# Mutating a nanobody against a Planctomycetales stress protein

The binder covers a helical surface on a stress protein from Planctomycetales. Acidic and basic side chains crowd this surface, alongside a small nonpolar patch of valine, glycine and proline.

Target sequence: MAVQHMVWIRFKPEVSPERIRDHLDNLRSVRDRVPGVVELVIGENFTDRADGYTHGMIVTFNDRASLESYLPHPEHVKAAGPLRDDAQLMAMDIEH

Starting nanobody (VHH), 120 residues: QVQLQESGGGLVQPGGSLRLSCAASGSSISTYYMGWYRQDPGKGRELVALITRSGSTYYAGSVKGRFTISRDNAKNTVYLEMSSLKPEDTAVYYCNADRIDRSYKYSEFWGQGTQVTVSS

The two are predicted to dock like this:
């Protein structure tokens, strides 16, 4: 069963556009650095239904085990760790 | 290309402090994510602290509140201030530089390591 790991990102007001771009670049690099990532897309929200969250990311895996390996993976931690200093995150995981 | 040289390791008693330095040459570190990793014999390297190009930081839970990473781009140097050291902090500490491209290309470089030993 494929897994979609969905992340909503709300950057803190004081975080500069340059710092935001830096985080997005780092997150995009995870696609090629972490085994088991089938697809990764990240972008700026363009509607008004996200309760102030400004960016969204979807990471696709083949199974739950790949998601579980991804979360502690050093390259994921390198991207996600600094992000938590600059943003509020919400995540949801589904199978299909 | 960037070359990295760590210094400041040594023997220290529990509760003590050390300051590790990582001097870079060949290129400016201003475009790099900089990090400190540590390694016990026979184990893989674990991320200890990270500082992004723009100054955001991350710390492993086991060191948060005791270690501080900083960067001085003008001196092309990264530091790890370690306080309240414990025997569990004994390891070889490595400096890491990683430049992440928007096109998913990147370059990653490592120093040769500096030994930190915490023992009474």
């Amino acid at each position: 069963m494929a897994v979609q790991h969905m992340v909503w990102i709300r950057f803190k007001p004081e975080v500069s556009p340059e710092r935001i771009r830096d985080h997005l670049d780092n997150l995009r690099s995870v696609r090629d650095r972490v085994p088991g990532v089938v697809e990764l897309v990240i972008g700026e929200n363009f509607t008004d239904r996200a309760d102030g969250y400004t960016h969204g990311m979807i990471v696709t895996f083949n199974d739950r085990a790949s998601l579980e390996s991804y979360l502690p993976h050093p390259e994921h931690v390198k991207a996600a760790g600094p992000l938590r200093d600059d943003a509020q995150l919400m995540a949801m995981d589904i199978e299909h | 290309q960037v070359q990295l040289q760590e210094s400041g390791g040594g023997l220290v008693q529990p509760g003590g402090s050390l300051r590790l330095s990582c001097a870079a040459s060949g290129s400016s570190i201003s475009t790099y994510y900089m990090g400190w990793y540590r390694q016990d014999p026979g184990k893989g390297r674990e991320l200890v602290a990270l500082i992004t190009r723009s100054g955001s930081t991350y710390y492993a839970g086991s060191v948060k509140g005791r270690f501080t990473i900083s960067r001085d781009n003008a001196k092309n140097t990264v530091y790890l201030e370690m306080s309240s050291l414990k025997p569990e902090d004994t390891a070889v500490y490595y400096c890491n530089a990683d430049r992440i491209d928007r096109s998913y290309k990147y370059s990653e470089f490592w120093g040769q390591g500096t030994q930190v030993t915490v023992s009474s």

Residues are numbered sequentially along each chain, not by an antibody scheme. Nothing here has been assayed: structures and effects on binding are all model predictions. Each trial mutates the best design so far and is compared with it.

## Trial 1: S54T and E108D

With S54T and E108D, predicted binding is improved. In CDR2, Ser54 rests on the target's Arg19 and hydrogen-bonds to Asp22. Threonine adds a methyl group, packs against Glu18, Arg19 and Asp22, and makes a backbone hydrogen bond to Arg19. In CDR3, the shorter Asp108 gives up both a salt bridge to the target's Lys78 and an unfavorable approach to Glu75. This trial cannot apportion the credit, and both mutations are kept.

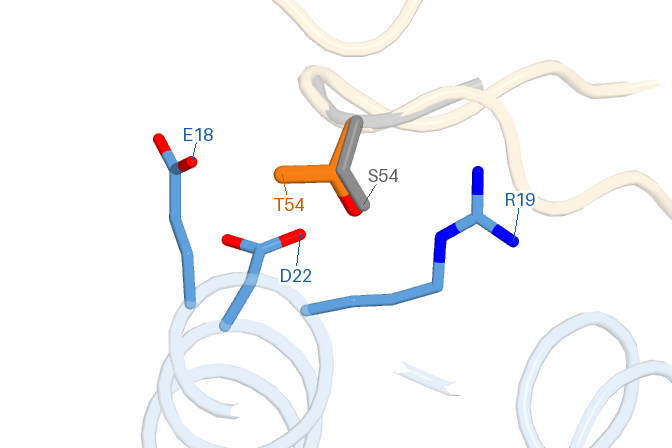
S54T beside the target's Glu18, Arg19 and Asp22, with the old side chain gray, the new one orange and target residues blue. These views use one predicted model apiece and draw its polar contacts as dashes; the text follows the consensus of the predictions, so the two can differ.

## Trial 2: Y106N

Y106N improves predicted binding and is carried forward. Neither residue at this CDR3 position touches the target steadily, so the effect may be indirect. Elsewhere, the binder's Tyr33 gains a hydrogen bond to the target's Asn26.

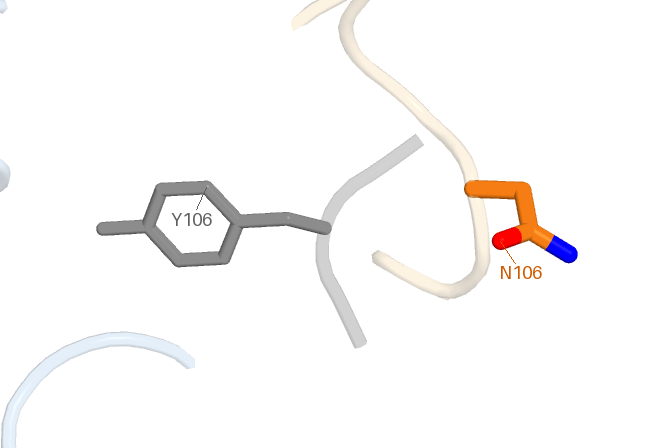
Y106N, with the old binder laid onto the new pose and no target residue near enough to draw.

## Trial 3: T52S

After T52S, predicted binding is greatly reduced. Thr52 in CDR2 packs against the target's Pro82, whereas serine only grazes Asp22, and the binder's Tyr33 loses its bond to Asn26. The missing methyl group probably helps seat the loop on the proline.

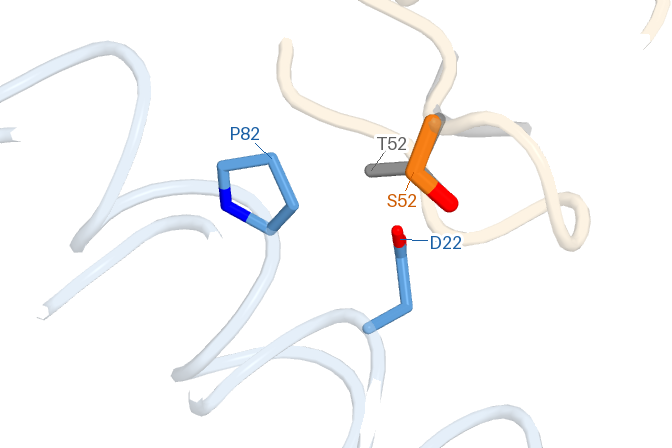
T52S with the target's Asp22 and Pro82.

## Trial 4: T54S

Reverting with T54S reduces predicted binding. Serine hydrogen-bonds to the target's Arg19 and Asp22 but no longer reaches Glu18, and the bond from the binder's Tyr33 to Asn26 disappears. New polar contacts from the binder's Thr52 and Arg53 do not compensate. This isolates position 54 and suggests that threonine's extra packing is useful.

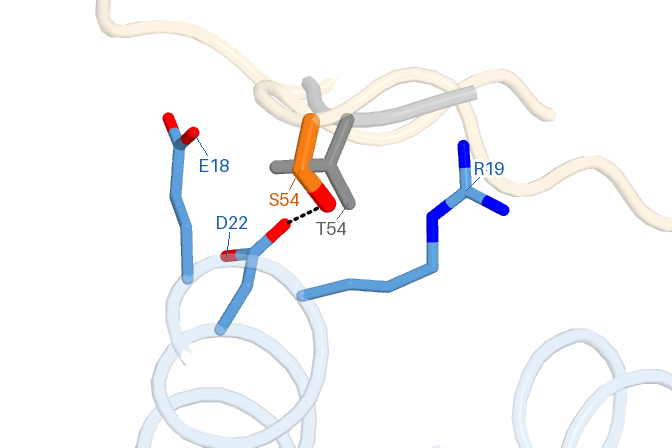
T54S near the target's Glu18, Arg19 and Asp22.

## Trial 5: R53Y

R53Y leaves predicted binding sharply reduced. Arg53 in CDR2 forms a salt bridge with the target's Asp22, which neutral tyrosine cannot replace. The variant has no reliable placement on the target, suggesting that this charge pair is an anchor.

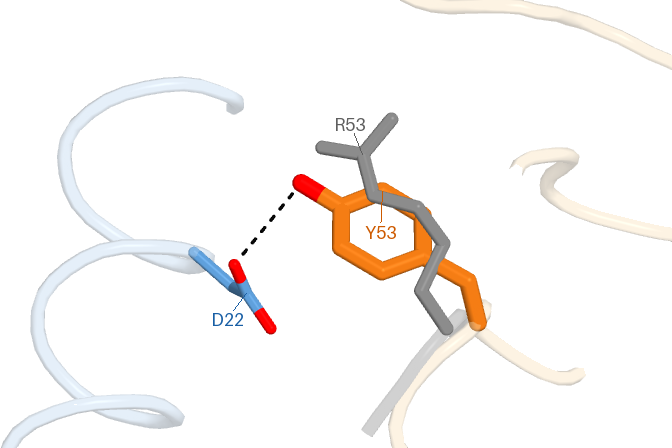
R53Y and the target's Asp22.

## Trial 6: G55I

Predicted binding is reduced by G55I. Glycine and isoleucine both just brush the target's Arg19, but neighboring Thr54 loses its backbone hydrogen bond to that residue. A branched side chain may restrict the shape of the CDR2 turn.

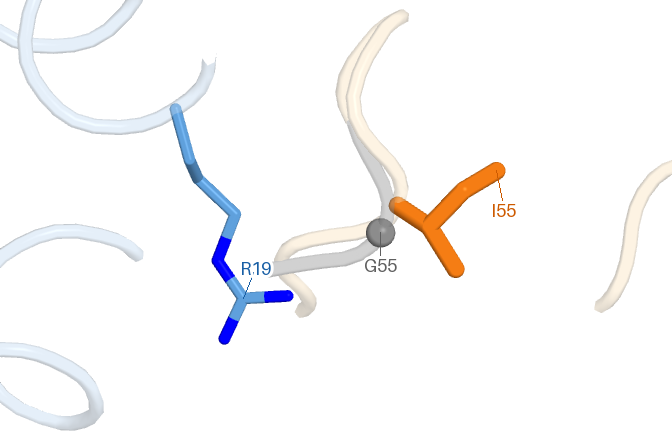
G55I next to the target's Arg19.

## Trial 7: Y33V and R53Y

Together, Y33V and R53Y greatly reduce predicted binding. Tyr33 in CDR1 packs against and hydrogen-bonds to the target's Asp22 and Asn26. Valine has no polar group to offer, and the Arg53 salt bridge is removed too. The pose becomes uncertain, but R53Y does that alone, so valine's share is unknown.

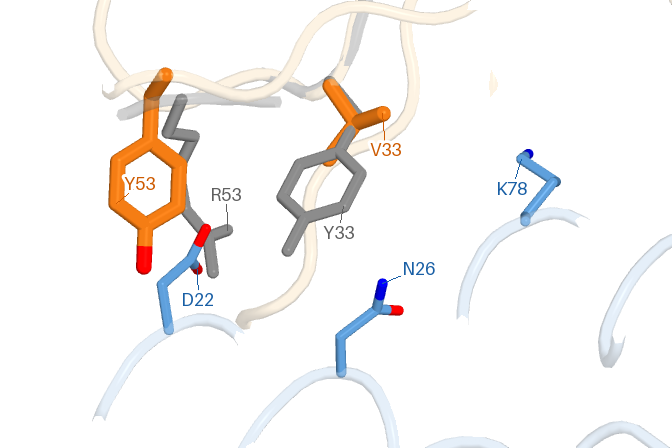
Y33V and R53Y laid onto the earlier pose, with the target's Asp22, Asn26 and Lys78.

## Trial 8: T52V

T52V brings a large reduction in predicted binding. Valine matches the shape of the threonine lying on the target's Pro82, yet no dependable complex emerges. Since serine also fares badly, position 52 seems to need both the hydroxyl and the methyl group.

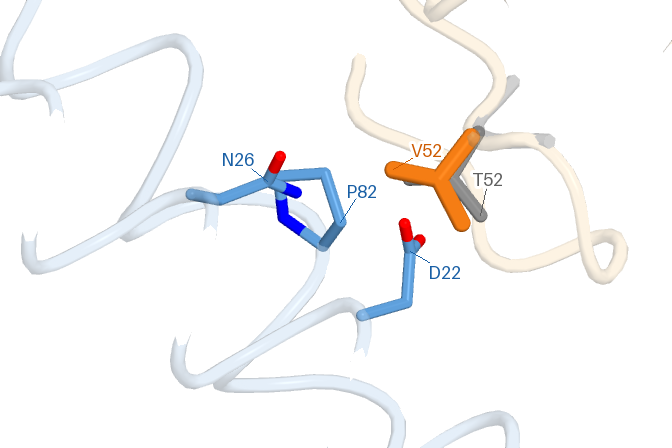
T52V among the target's Asp22, Asn26 and Pro82.

## Trial 9: Y58K

With Y58K, predicted binding is much reduced. Tyr58 in CDR2 covers the target's Val77, Gly81 and Pro82, and with lysine the docking becomes uncertain. A flexible, charged chain is probably a poor substitute for a flat ring on this nonpolar patch.

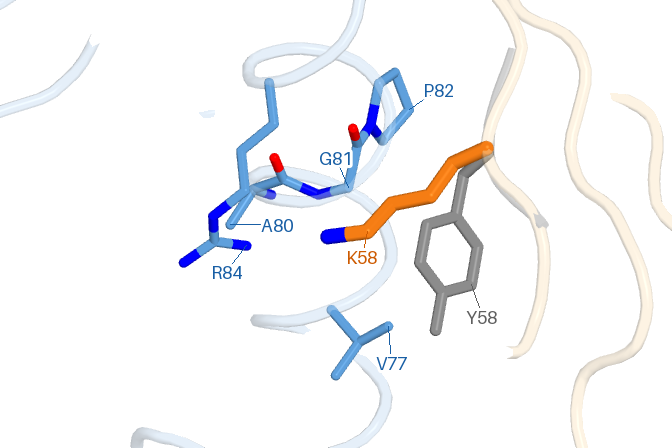
Y58K laid onto the earlier pose, with the target's Val77, Ala80, Gly81, Pro82 and Arg84.

## Trial 10: R102D and Y104W

Combining R102D and Y104W reduces predicted binding steeply. In CDR3, Arg102 packs on the target's Ser29 and pairs with Asp32, while Tyr104 skims Asp32 and the target's Arg33. Neither replacement holds a steady contact. Reversing a charge near Asp32 is a plausible cause, though tryptophan may contribute.

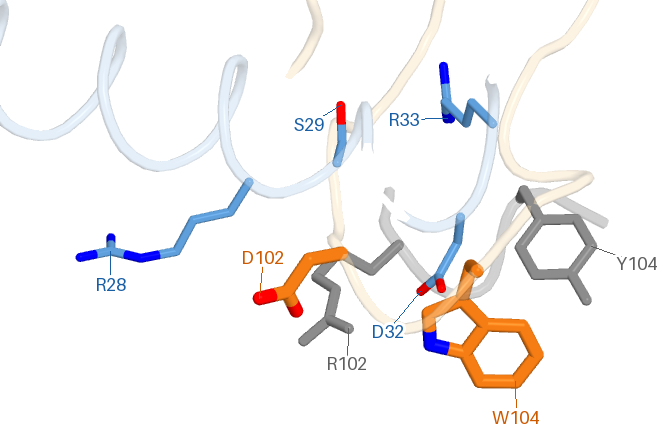
R102D and Y104W with the target's Arg28, Ser29, Asp32 and Arg33.

## Trial 11: Y104F

Y104F leaves predicted binding essentially unchanged and is not kept. Phenylalanine sits more closely than tyrosine against the target's Asp32 and Arg33, but the binder's Ser107 loses its hydrogen bond to that arginine. The two effects may cancel.

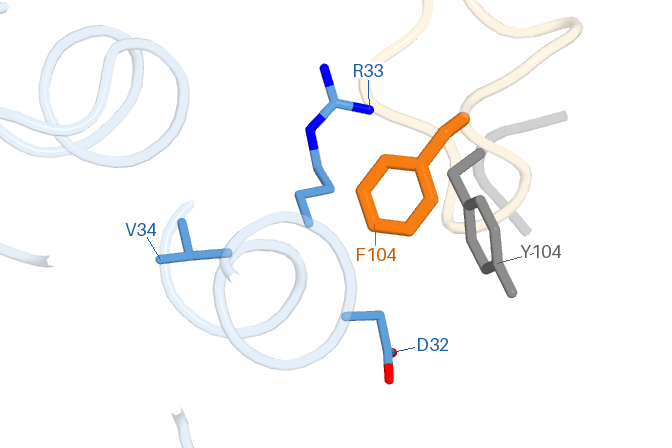
Y104F beside the target's Asp32, Arg33 and Val34.

## Trial 12: T54S and N106Y

When T54S and N106Y are combined, predicted binding is greatly reduced. Ser54 loses threonine's packing on the target's Glu18 and Asp22. Unlike asparagine, Tyr106 reaches the target's Arg33 and Glu75, but the binder's Tyr33 and Ser107 lose hydrogen bonds. The drop exceeds that from T54S alone, again favoring Asn106 despite its lack of contacts.

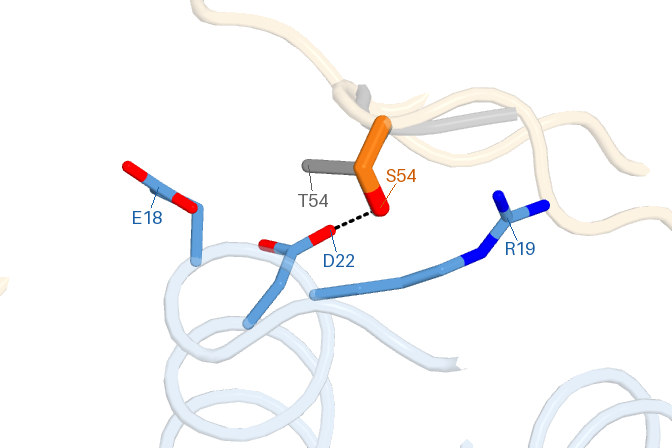
T54S with the target's Glu18, Arg19 and Asp22.

## Trial 13: S56M

S56M strongly reduces predicted binding. Ser56 in CDR2 hydrogen-bonds to the target's Arg19, His23 and Asp86. Methionine is larger and has no hydroxyl to join this network, which may explain why the variant finds no convincing pose.

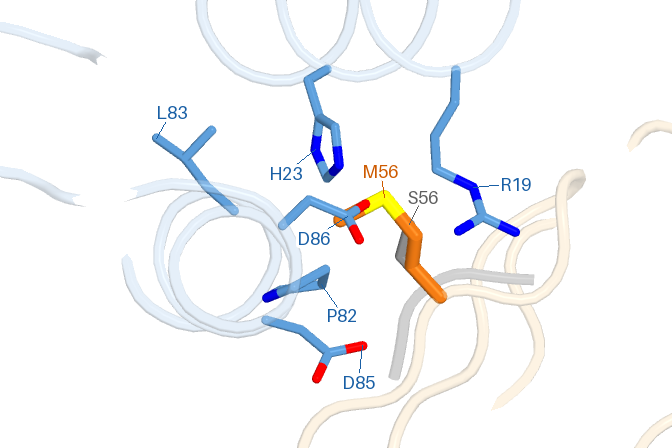
S56M laid onto the earlier pose, among the target's Arg19, His23, Pro82, Leu83, Asp85 and Asp86.

## Trial 14: S56E

For S56E, predicted binding is heavily reduced. Glutamate could in principle pair with the target's Arg19, but it is longer than serine and would bring negative charge close to Asp86. No trustworthy pose is obtained.

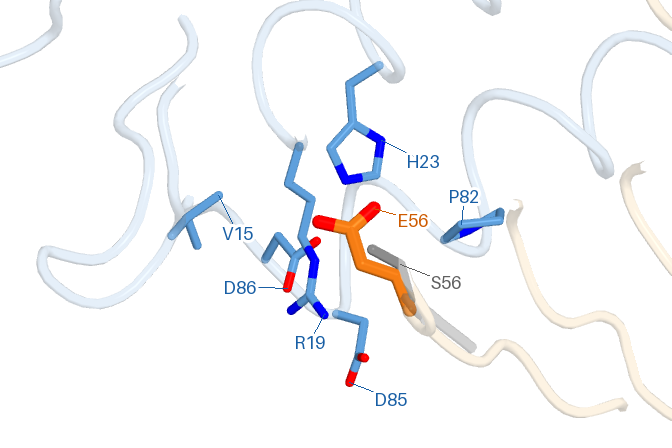
S56E laid onto the earlier pose, with the target's Val15, Arg19, His23, Pro82, Asp85 and Asp86.

## Trial 15: I100P and Y104F

The pair I100P and Y104F reduces predicted binding. In CDR3, proline packs against the target's Asn26 as isoleucine does, while Phe104 only brushes the target's Arg33. The contacts explain little. Y104F alone is about neutral, so proline's constraint on the backbone is the likelier cause.

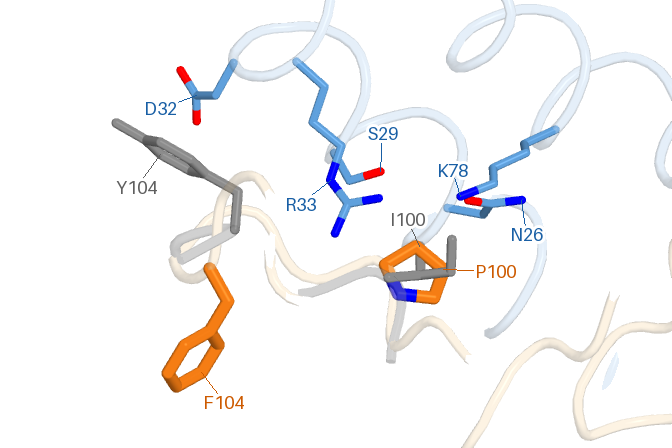
I100P and Y104F with the target's Asn26, Ser29, Asp32, Arg33 and Lys78.

## Trial 16: S56D

S56D also greatly reduces predicted binding, leaving the pose unresolved. Aspartate is shorter than glutamate, but still cannot donate a hydrogen bond to the target's Asp86 as serine can. The site appears to prefer a small, neutral hydroxyl.

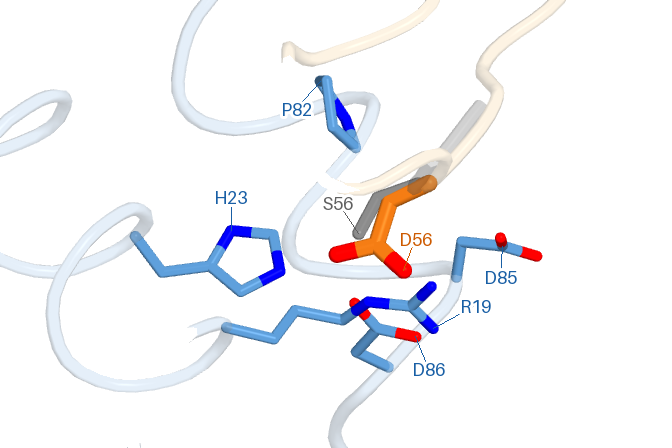
S56D laid onto the earlier pose, near the target's Arg19, His23, Pro82, Asp85 and Asp86.

## Trial 17: Y33R

With Y33R, predicted binding is greatly improved, and the mutation is kept. The binder's new arginine gives up tyrosine's contacts with the target's Asp22 and Asn26 and forms a salt bridge with Glu75, despite like charges nearby on the target's Arg33 and Lys78. The binder's Arg53 also gains packing and a backbone hydrogen bond at Asp22, plus a salt bridge to Asp25. The benefit may come from both the new charge pair and a better-seated CDR2.

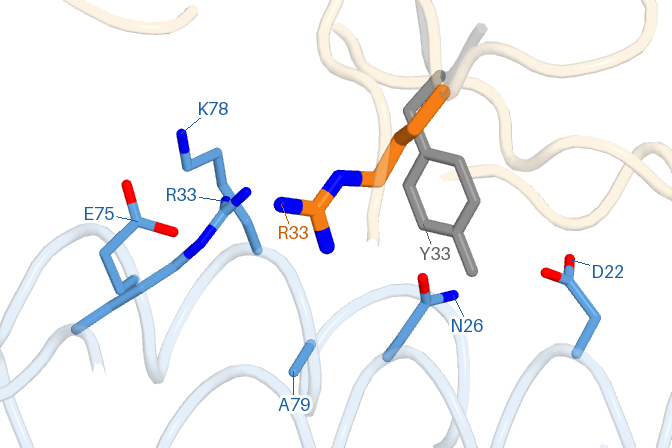
Y33R with the target's Asp22, Asn26, Arg33, Glu75, Lys78 and Ala79.

## Trial 18: R33F and S56T

R33F with S56T gives greatly reduced predicted binding. Phe33 returns to the target's Asp22 and Asn26, forfeiting the Glu75 salt bridge. Thr56 keeps serine's bond to Arg19 but loses His23, Asp86 and the packing on Pro82. The binder's Thr52, Arg53 and Thr54 also shed contacts. Either mutation could be responsible.

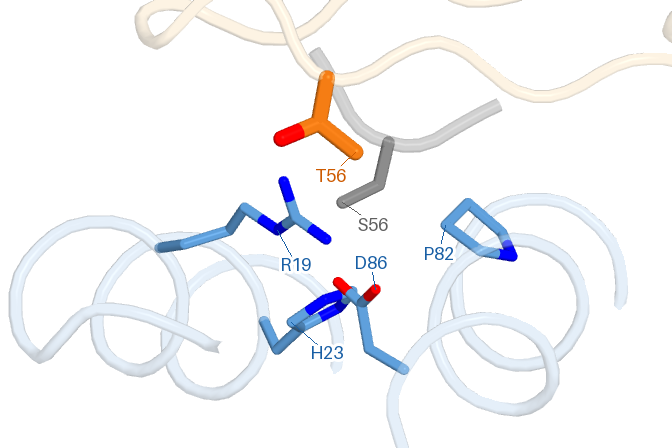
S56T with the target's Arg19, His23, Pro82 and Asp86.

## Trial 19: Y58P

Under Y58P, predicted binding is severely reduced. Proline still touches the target's Pro82 but no longer covers Val77 and Gly81. The binder's Leu50 slips off Pro82, and Arg53 and Thr54 lose backbone bonds to Asp22. As with lysine, removing the broad aromatic ring appears costly.

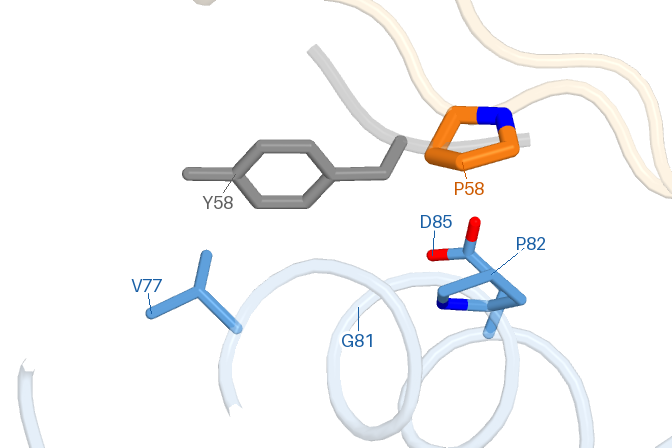
Y58P with the target's Val77, Gly81, Pro82 and Asp85.

## The best design

The best design comes from trial 17 and carries Y33R, S54T, Y106N and E108D. Its predicted binding is greatly improved over the start, and its interface is modelled with confidence.

Final sequence: QVQLQESGGGLVQPGGSLRLSCAASGSSISTYRMGWYRQDPGKGRELVALITRTGSTYYAGSVKGRFTISRDNAKNTVYLEMSSLKPEDTAVYYCNADRIDRSYKNSDFWGQGTQVTVSS

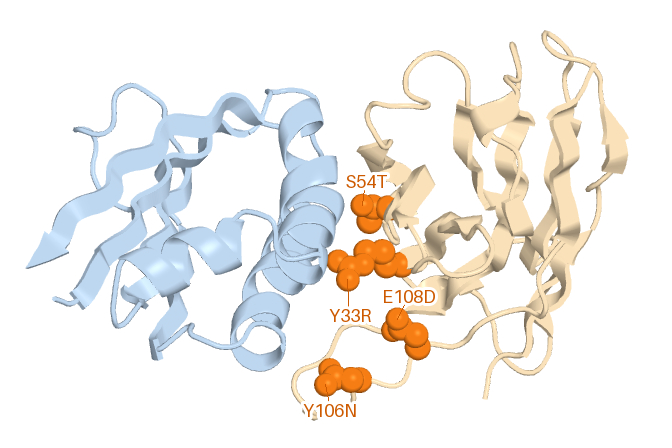
The final complex, with the target pale blue, the binder pale orange and side chains that differ from the start as orange spheres.

## What this target wants

The predictions favor an interface carried by CDR2. Thr52 offers a hydroxyl to the target's Asp22 and packs on Pro82, Arg53 pairs with Asp22 and Asp25, and Thr54 lies against Glu18, Arg19 and Asp22. Glycine suits position 55, a small serine at 56 bonds with Arg19, His23 and Asp86, and Tyr58 covers Val77, Gly81 and Pro82.

In CDR1, they favor arginine at 33, reaching the target's Glu75. In CDR3, Asp98 pairs with the target's Arg33 and Lys78, though it is never varied here. Position 104 accepts tyrosine or phenylalanine, and asparagine is preferred to tyrosine at 106.

They argue against removing either of threonine's groups at 52, losing the charge at 53, placing bulk at 55, using large or acidic residues at 56, or giving up the ring at 58. Proline at 100 and aspartate at 102 are also suspect, though each is tried only alongside another mutation.